Substitutions in a minibinder against Weissella acylphosphatase

The target was acylphosphatase from Weissella: MTIQAIQVQVTGRVQGVGFRYFVKLEAKRLGLVGSATNQADGSVLALAQGEETVLADFIDFLTHRQPAPYGRVDAVQQKIVAVNPQLTRFETH

The starting design was a 91-residue minibinder: MKTTEELVRDYIRALQTGDNNRILDAADEILEAIYKAPSLAEMRRILDEALRLMKERERFDPDLTPRQRRRIRRDRKALKAAGETLIRRRQ

The predicted pose of the binder on its target:
Amino acid sequence: MTIQAIQVQVTGRVQGVGFRYFVKLEAKRLGLVGSATNQADGSVLALAQGEETVLADFIDFLTHRQPAPYGRVDAVQQKIVAVNPQLTRFETH
Amino acid sequence: MKTTEELVRDYIRALQTGDNNRILDAADEILEAIYKAPSLAEMRRILDEALRLMKERERFDPDLTPRQRRRIRRDRKALKAAGETLIRRRQ
């Protein structure tokens, strides 16, 4: 069992369509903590922390499941970041 | 805590600025209110009220341009789809 943290930049039509809230719902279902934050350039920056195989499921969700009905995910870019043991919830910003 | 009327008013103000980021932020605030509502009934109430108010402003606000009216129609469809999905997933 390995706890990792990833930072994920999601580009596309991902603001104003409920995307962050659909992401939060899936993250909570998967037991992940972190955040999804609107960026000034129109992208969403997600931080997700949890079990390694669950993070892979989260990436698959973002990449393939088109979380928002009037949205469109165009690209997903991830990198591993430091685990923050203070995180206890998944928040939207 | 904003009422649904205040949320829609803020969206219309944002629309009139022409600043797309502000318009998107205002639309997300309506969805946030729906998401955070304490019950399915309240989620439905907020969604239905927001959709009604947006249609009312689109139809009857004399200060909106035809381009702004088209944007409201598009955004209202997006809000309806996203709001219905949030309600369905609340279960």

All structures and binding effects here are computed predictions, and none was measured.

The first step was D28W, in the binder's second helix, and it was predicted to bind far less tightly than the starting design. The aspartate had formed a salt bridge with the target's R20 and hydrogen bonds with its N38 and G16 backbone. Tryptophan is bulky and uncharged, presumably a poor match for this polar spot, and the variant could not be placed reliably. The starting design remained the incumbent, the best so far.

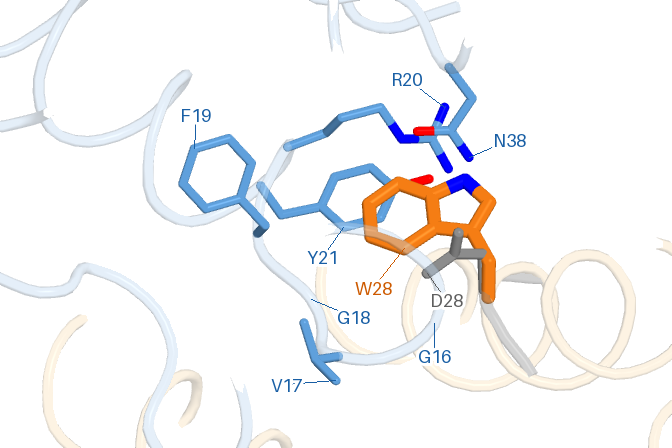
D28W laid onto the earlier pose near the target's G16, R20 and N38, with the old side chain gray, the new one orange and target residues blue. Throughout, dashed lines are the polar contacts of just the one model drawn; a bond that most other predictions lack is treated as absent in the text.

Next came A82F, in the binder's fourth helix, and the computed verdict was strongly detrimental. Alanine had rested against the target's F22. Pairing two aromatic rings may sound attractive, but no trustworthy complex emerged, which suggests there was too little room.

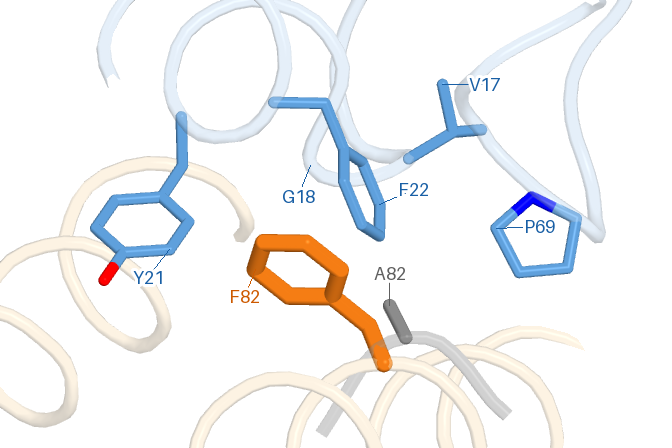
A82F beside the target's V17, Y21 and F22.

When binding was modelled for A82I, the result was a loss relative to the incumbent. Isoleucine kept F22 and reached the target's V17, but the binder's L31 lost V17, its K77 left the target's Y70, and its N21 gave up a hydrogen bond to the target's A40 backbone. A larger side chain here seemed to make its own contacts at its neighbours' expense.

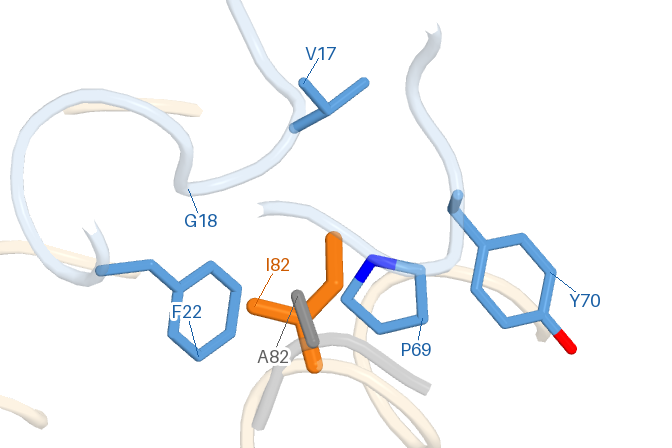
A82I beside the target's V17, F22 and P69.

The D28P+L31F variant was predicted to be a much weaker binder, and its placement was uncertain. Proline removed the aspartate's polar links and tends to disrupt a helix, while phenylalanine added bulk where leucine had met the target's V17 and Y21. Either could have been responsible.

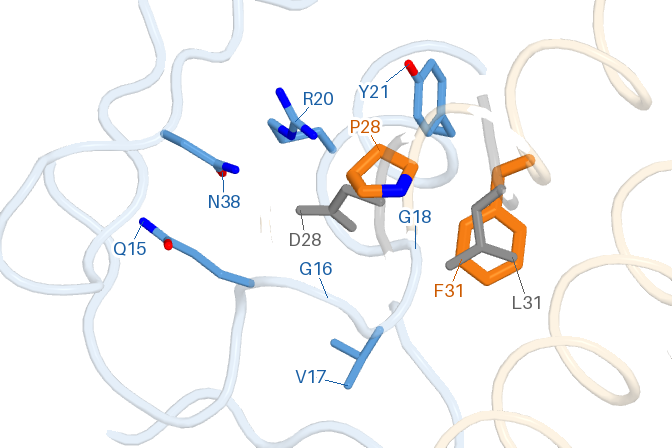
D28P+L31F near the target's G16, V17, R20 and Y21.

With A82S+R89M, the binder was expected to hold the target more tightly, and this became the incumbent. Serine kept alanine's contact with F22 and added a hydrogen bond to the target's V17 backbone, plausibly because it offers a hydroxyl with little extra bulk. Methionine, also in the fourth helix, touched the target's F22 and L25, where arginine had touched only L25. This step alone could not divide the credit.

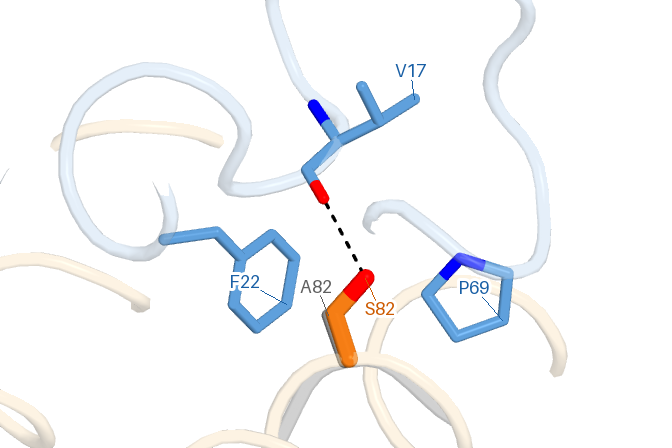
A82S near the target's V17, F22 and P69.

For L24N+R59E, the computed verdict was beneficial, and both substitutions were carried forward. Asparagine lay against the target's Q15 and G16, as leucine had, while position 59, in the binder's third helix, had no lasting contact in either form. Nearby, the binder's D25 gained a hydrogen bond to the target's N38, and its N21 settled against A40. A polar residue may suit this loop better, though the distant charge reversal could also have contributed.

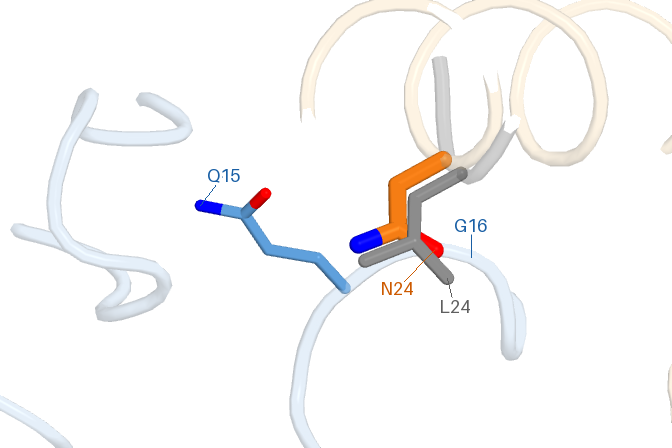
L24N beside the target's Q15 and G16.

Binding was then modelled for E32S+A78L, and the result was a large loss. The binder's position 32 still touched the target's Y21, and its position 78 still touched Y70. Leucine may have crowded a space suited to alanine, but the contacts did not explain the drop.

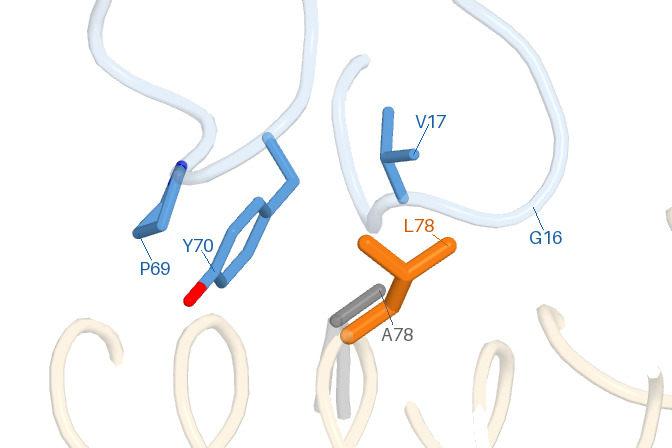
A78L near the target's V17, P69 and Y70.

The Y35D+A78V+T85L variant was a weaker binder in the predictions. In the second helix, tyrosine had spanned the target's Y21, K24 and L25; aspartate kept Y21 and formed a salt bridge with K24, but lost L25. In the fourth helix, valine added contact with the target's V17, and leucine with its P69. Perhaps these additions could not make up for the ring's broad surface, though no substitution was isolated.

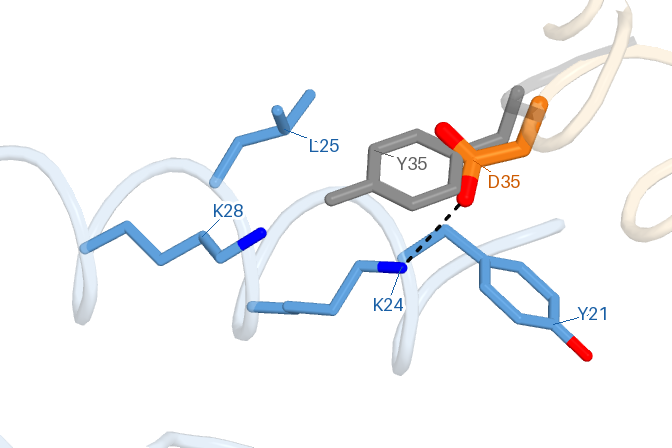
Y35D facing the target's Y21, K24 and L25.

The Y35D+L86K variant was predicted to bind far less tightly, and no dependable arrangement was found for it. Besides removing the tyrosine ring, it put a charge where the binder's leucine had lain against the target's F22. Both substitutions probably gave up useful nonpolar packing.

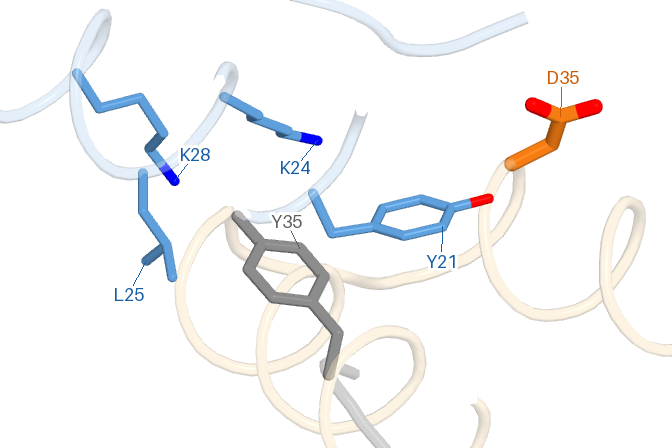
Y35D laid onto the earlier pose, near the target's Y21, K24 and L25.

The computed verdict on E32P+A81L+T85L was essentially inconsequential, so the incumbent stayed. Proline still touched the target's Y21, L81 kept alanine's contacts with P69 and Y70, and L85 added P69 to threonine's contact with F22. Elsewhere, the binder's N24 gained a hydrogen bond to the target's Q15, while its D28 lost one to N38. Gains and losses may have cancelled, but this region could evidently accommodate the two leucines.

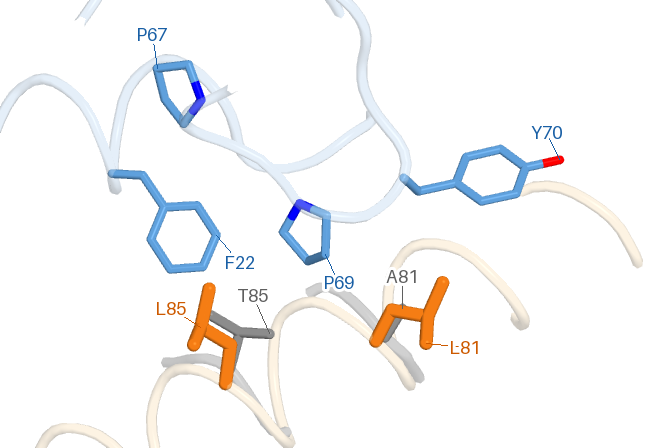
A81L+T85L near the target's F22, P69 and Y70.

When binding was modelled for M89R, the result was a gain, and the restored arginine was carried forward. It touched only the target's L25, giving up methionine's contact with F22, so the contacts did not account for the improvement. The reversal did suggest that serine, rather than methionine, had driven the earlier gain from A82S+R89M.

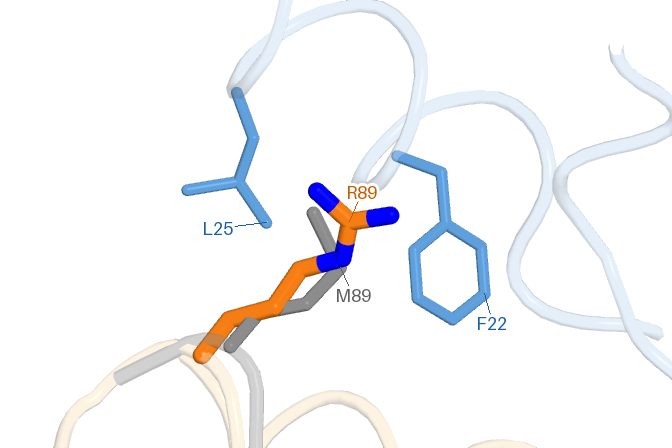
M89R beside the target's F22 and L25.

The R57Y variant was expected to be a much weaker binder. Neither residue at this third-helix position stayed in touch with the target, yet the binder's D25 lost its hydrogen bond to the target's N38. An indirect effect on the binder's fold is possible, but the cause was unclear.

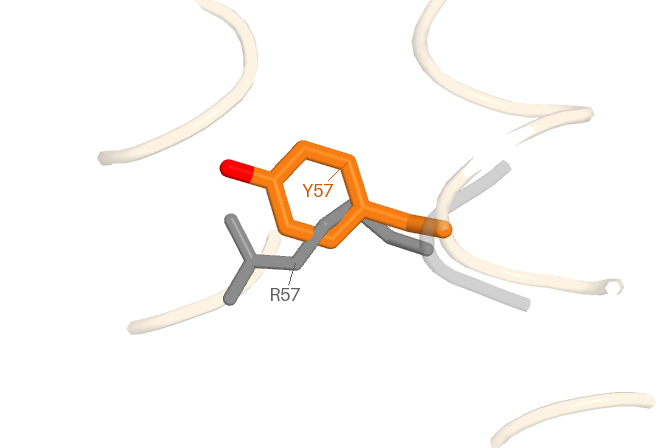
R57Y, with no target residue near enough to be drawn.

With D25P+E32K+A81G, predicted binding was far less tight, and the model found no convincing complex. Proline removed the group that had bonded to the target's N38, lysine reversed a charge beside its Y21, and glycine removed the methyl that had touched P69 and Y70. Proline and glycine can also destabilize helices, so there were several suspects.

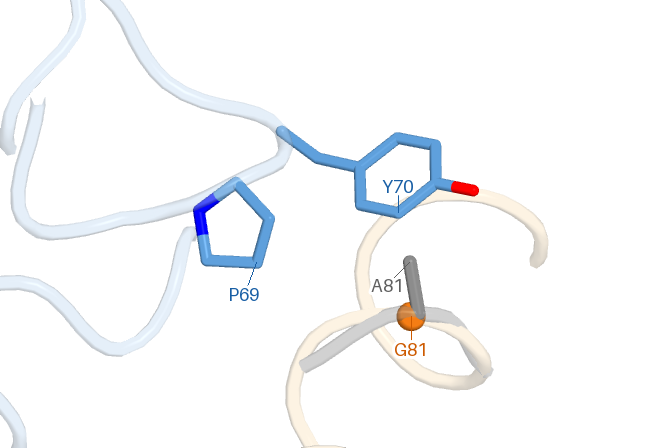
A81G beside the target's P69 and Y70.

For E32D, the computed verdict was strongly detrimental. Aspartate has glutamate's charge on a shorter side chain, and it still touched the target's Y21. However, the binder shifted, and its L31 lost the target's V17. In this background, even a conservative substitution apparently disturbed how the second helix sat.

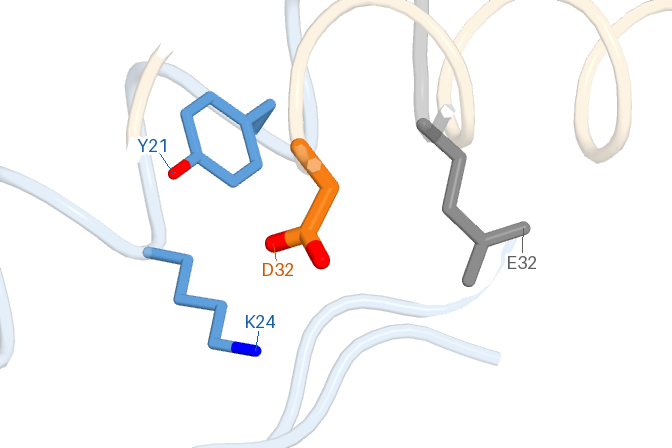
E32D near the target's Y21 and K24.

Binding was next modelled for Y35H, and the result was a large loss, with no secure placement on the target. Histidine retains a ring, but a smaller and more polar one, which probably could not replace tyrosine across the target's Y21, K24 and L25.

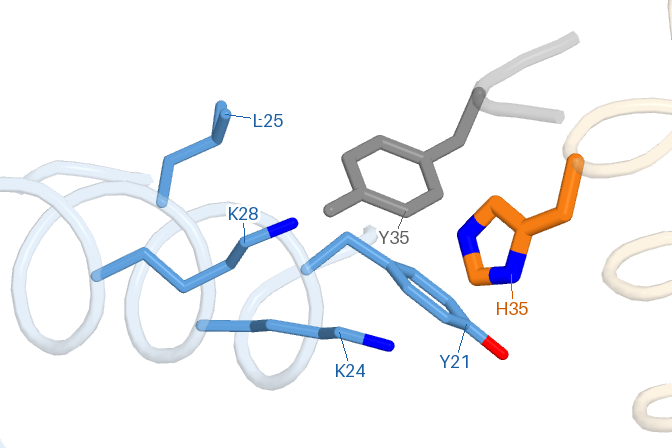
Y35H laid onto the earlier pose, near the target's Y21, K24 and L25.

The D25T+Y35I+K77T variant was predicted to be a much weaker binder. T25 no longer bonded to the target's N38, and I35 reached only its Y21, although T77 kept lysine's contact with Y70. The binder's L31 and A81 also lost V17 and Y70, respectively. The blame could not be apportioned, but the result fitted a need for tyrosine's size and shape at position 35.

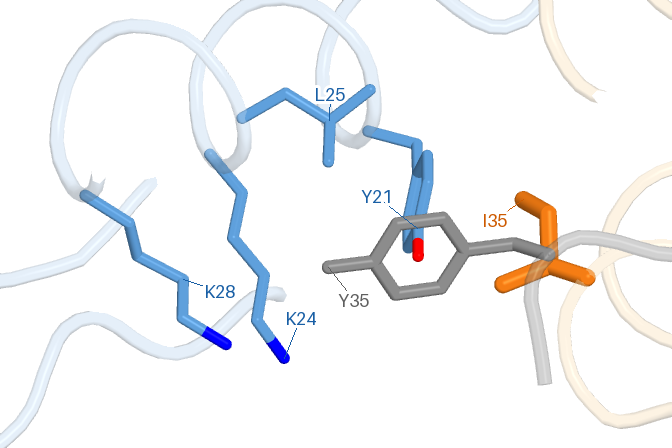
Y35I near the target's Y21, K24 and L25.

The N24D+E32D+K55E variant was expected to bind more tightly, and it became the incumbent. The binder shifted, and where asparagine had simply rested on the target's loop, D24 formed hydrogen bonds with its G16 backbone and N38. D32 added a hydrogen bond to the target's Y21, while position 55, in the third helix, stayed clear of the interface.

The neighbours rearranged too. The binder's N20 bonded to the target's Q15, its N21 moved from A40 to N38, and its D25 traded N38 for a salt bridge with the target's R20. Notice that E32D had been strongly unfavourable alone, so its effect either depended on its companions or was outweighed by theirs. An acidic cluster near the target's arginine is a plausible explanation, but no single substitution can claim the gain.

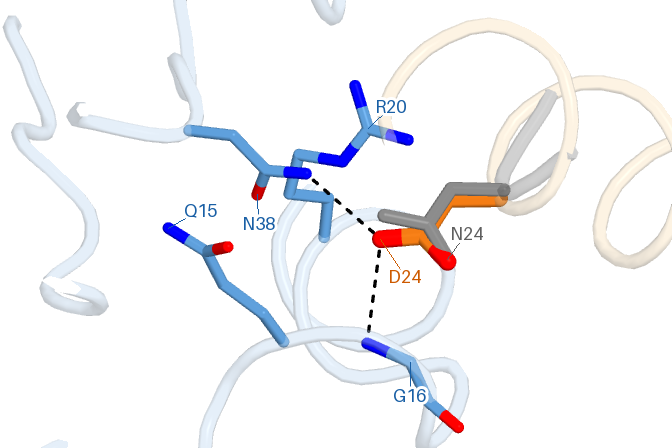
N24D near the target's Q15, G16, R20 and N38, with the old binder laid onto the new pose.

The computed verdict on N21Q+D28E+R74Q was strongly detrimental. The binder moved again, with Q21 leaving the target's N38 for H93, and E28 leaving R20 for K24 and T92. The binder's R74, despite lying near the target's like-charged R13, had been bonding to the backbone of Q15 and G16; glutamine made no lasting contact. The binder's N20, D24 and D25 also lost links to Q15, G16 and R20, so the new contacts apparently could not replace the old network.

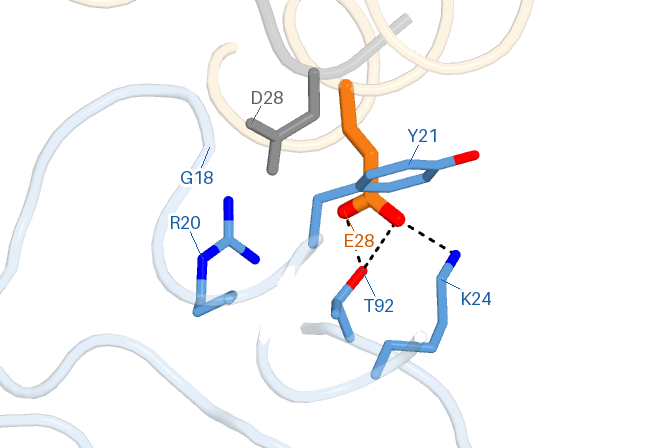
D28E near the target's R20, Y21, K24 and T92.

When binding was modelled for D24E+D75E, the result was a large loss. E24 kept the hydrogen bonds to the target's G16 and N38 and even added a salt bridge with R20, while the binder's position 75 only grazed G16 in either form. However, the binder's N20 and R74 both lost their hydrogen bonds to the target's Q15. The longer side chains may have unsettled the fit around this loop, although neither was tested alone.

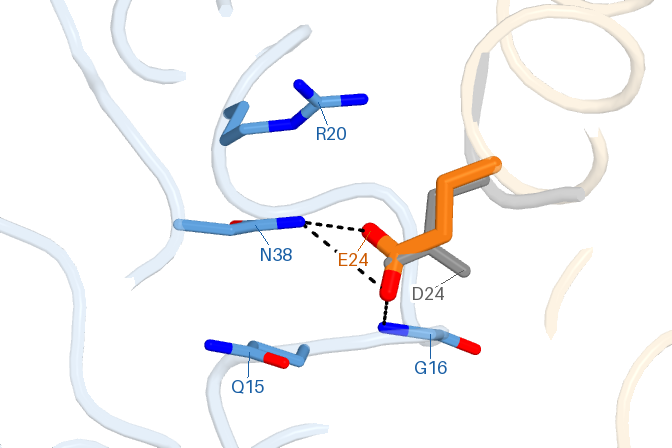
D24E near the target's Q15, G16, R20 and N38.

The best design overall was therefore the incumbent established by N24D+E32D+K55E. It differed from the start by L24D+E32D+K55E+R59E+A82S, was predicted to bind far better, and had a confidently modelled interface.

Its sequence was: MKTTEELVRDYIRALQTGDNNRIDDAADEILDAIYKAPSLAEMRRILDEALRLMEEREEFDPDLTPRQRRRIRRDRKALKASGETLIRRRQ

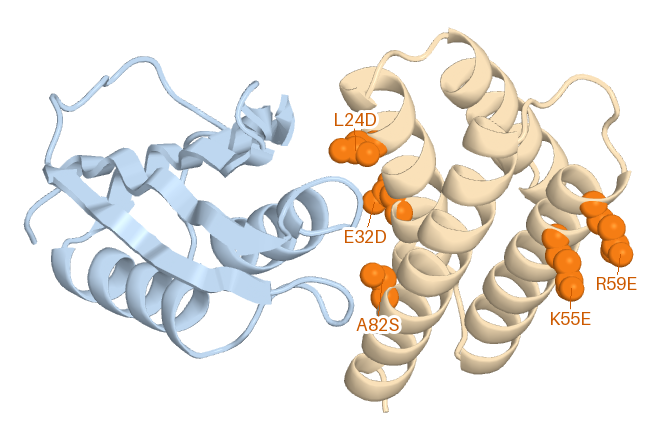
The whole final complex, with the target pale blue, the binder pale orange and side chains that differ from the start as orange spheres.

So what does this target want? At its polar patch, the predictions favoured short acidic and amide side chains on the binder's second helix: D24 for the target's G16 backbone and N38, D25 and D28 for its R20, and N20 and N21 for its Q15 and N38. The binder's R74 bonded to the same loop from the fourth helix. Further along, they favoured the binder's L31 and Y35 against the target's Y21, with tyrosine also covering L25. D32 bonded to that same Y21, but was favoured only together with D24 and E55.

On the fourth helix, the predictions favoured a small serine at position 82, joined by T85, L86 and R89 around the target's F22. The binder's K77, A78 and A81 met the target's Y70, with A81 also touching P69, and leucines at 81 and 85 were tolerated in one combination. The predictions argued against bulk at binder position 82 and against replacing D28 or Y35. Less certainly, they discouraged enlarging A78, lengthening D24 or putting a charge at 86. Even the binder's R57, away from the interface, was best left alone, and an added contact was no guarantee of better predicted binding.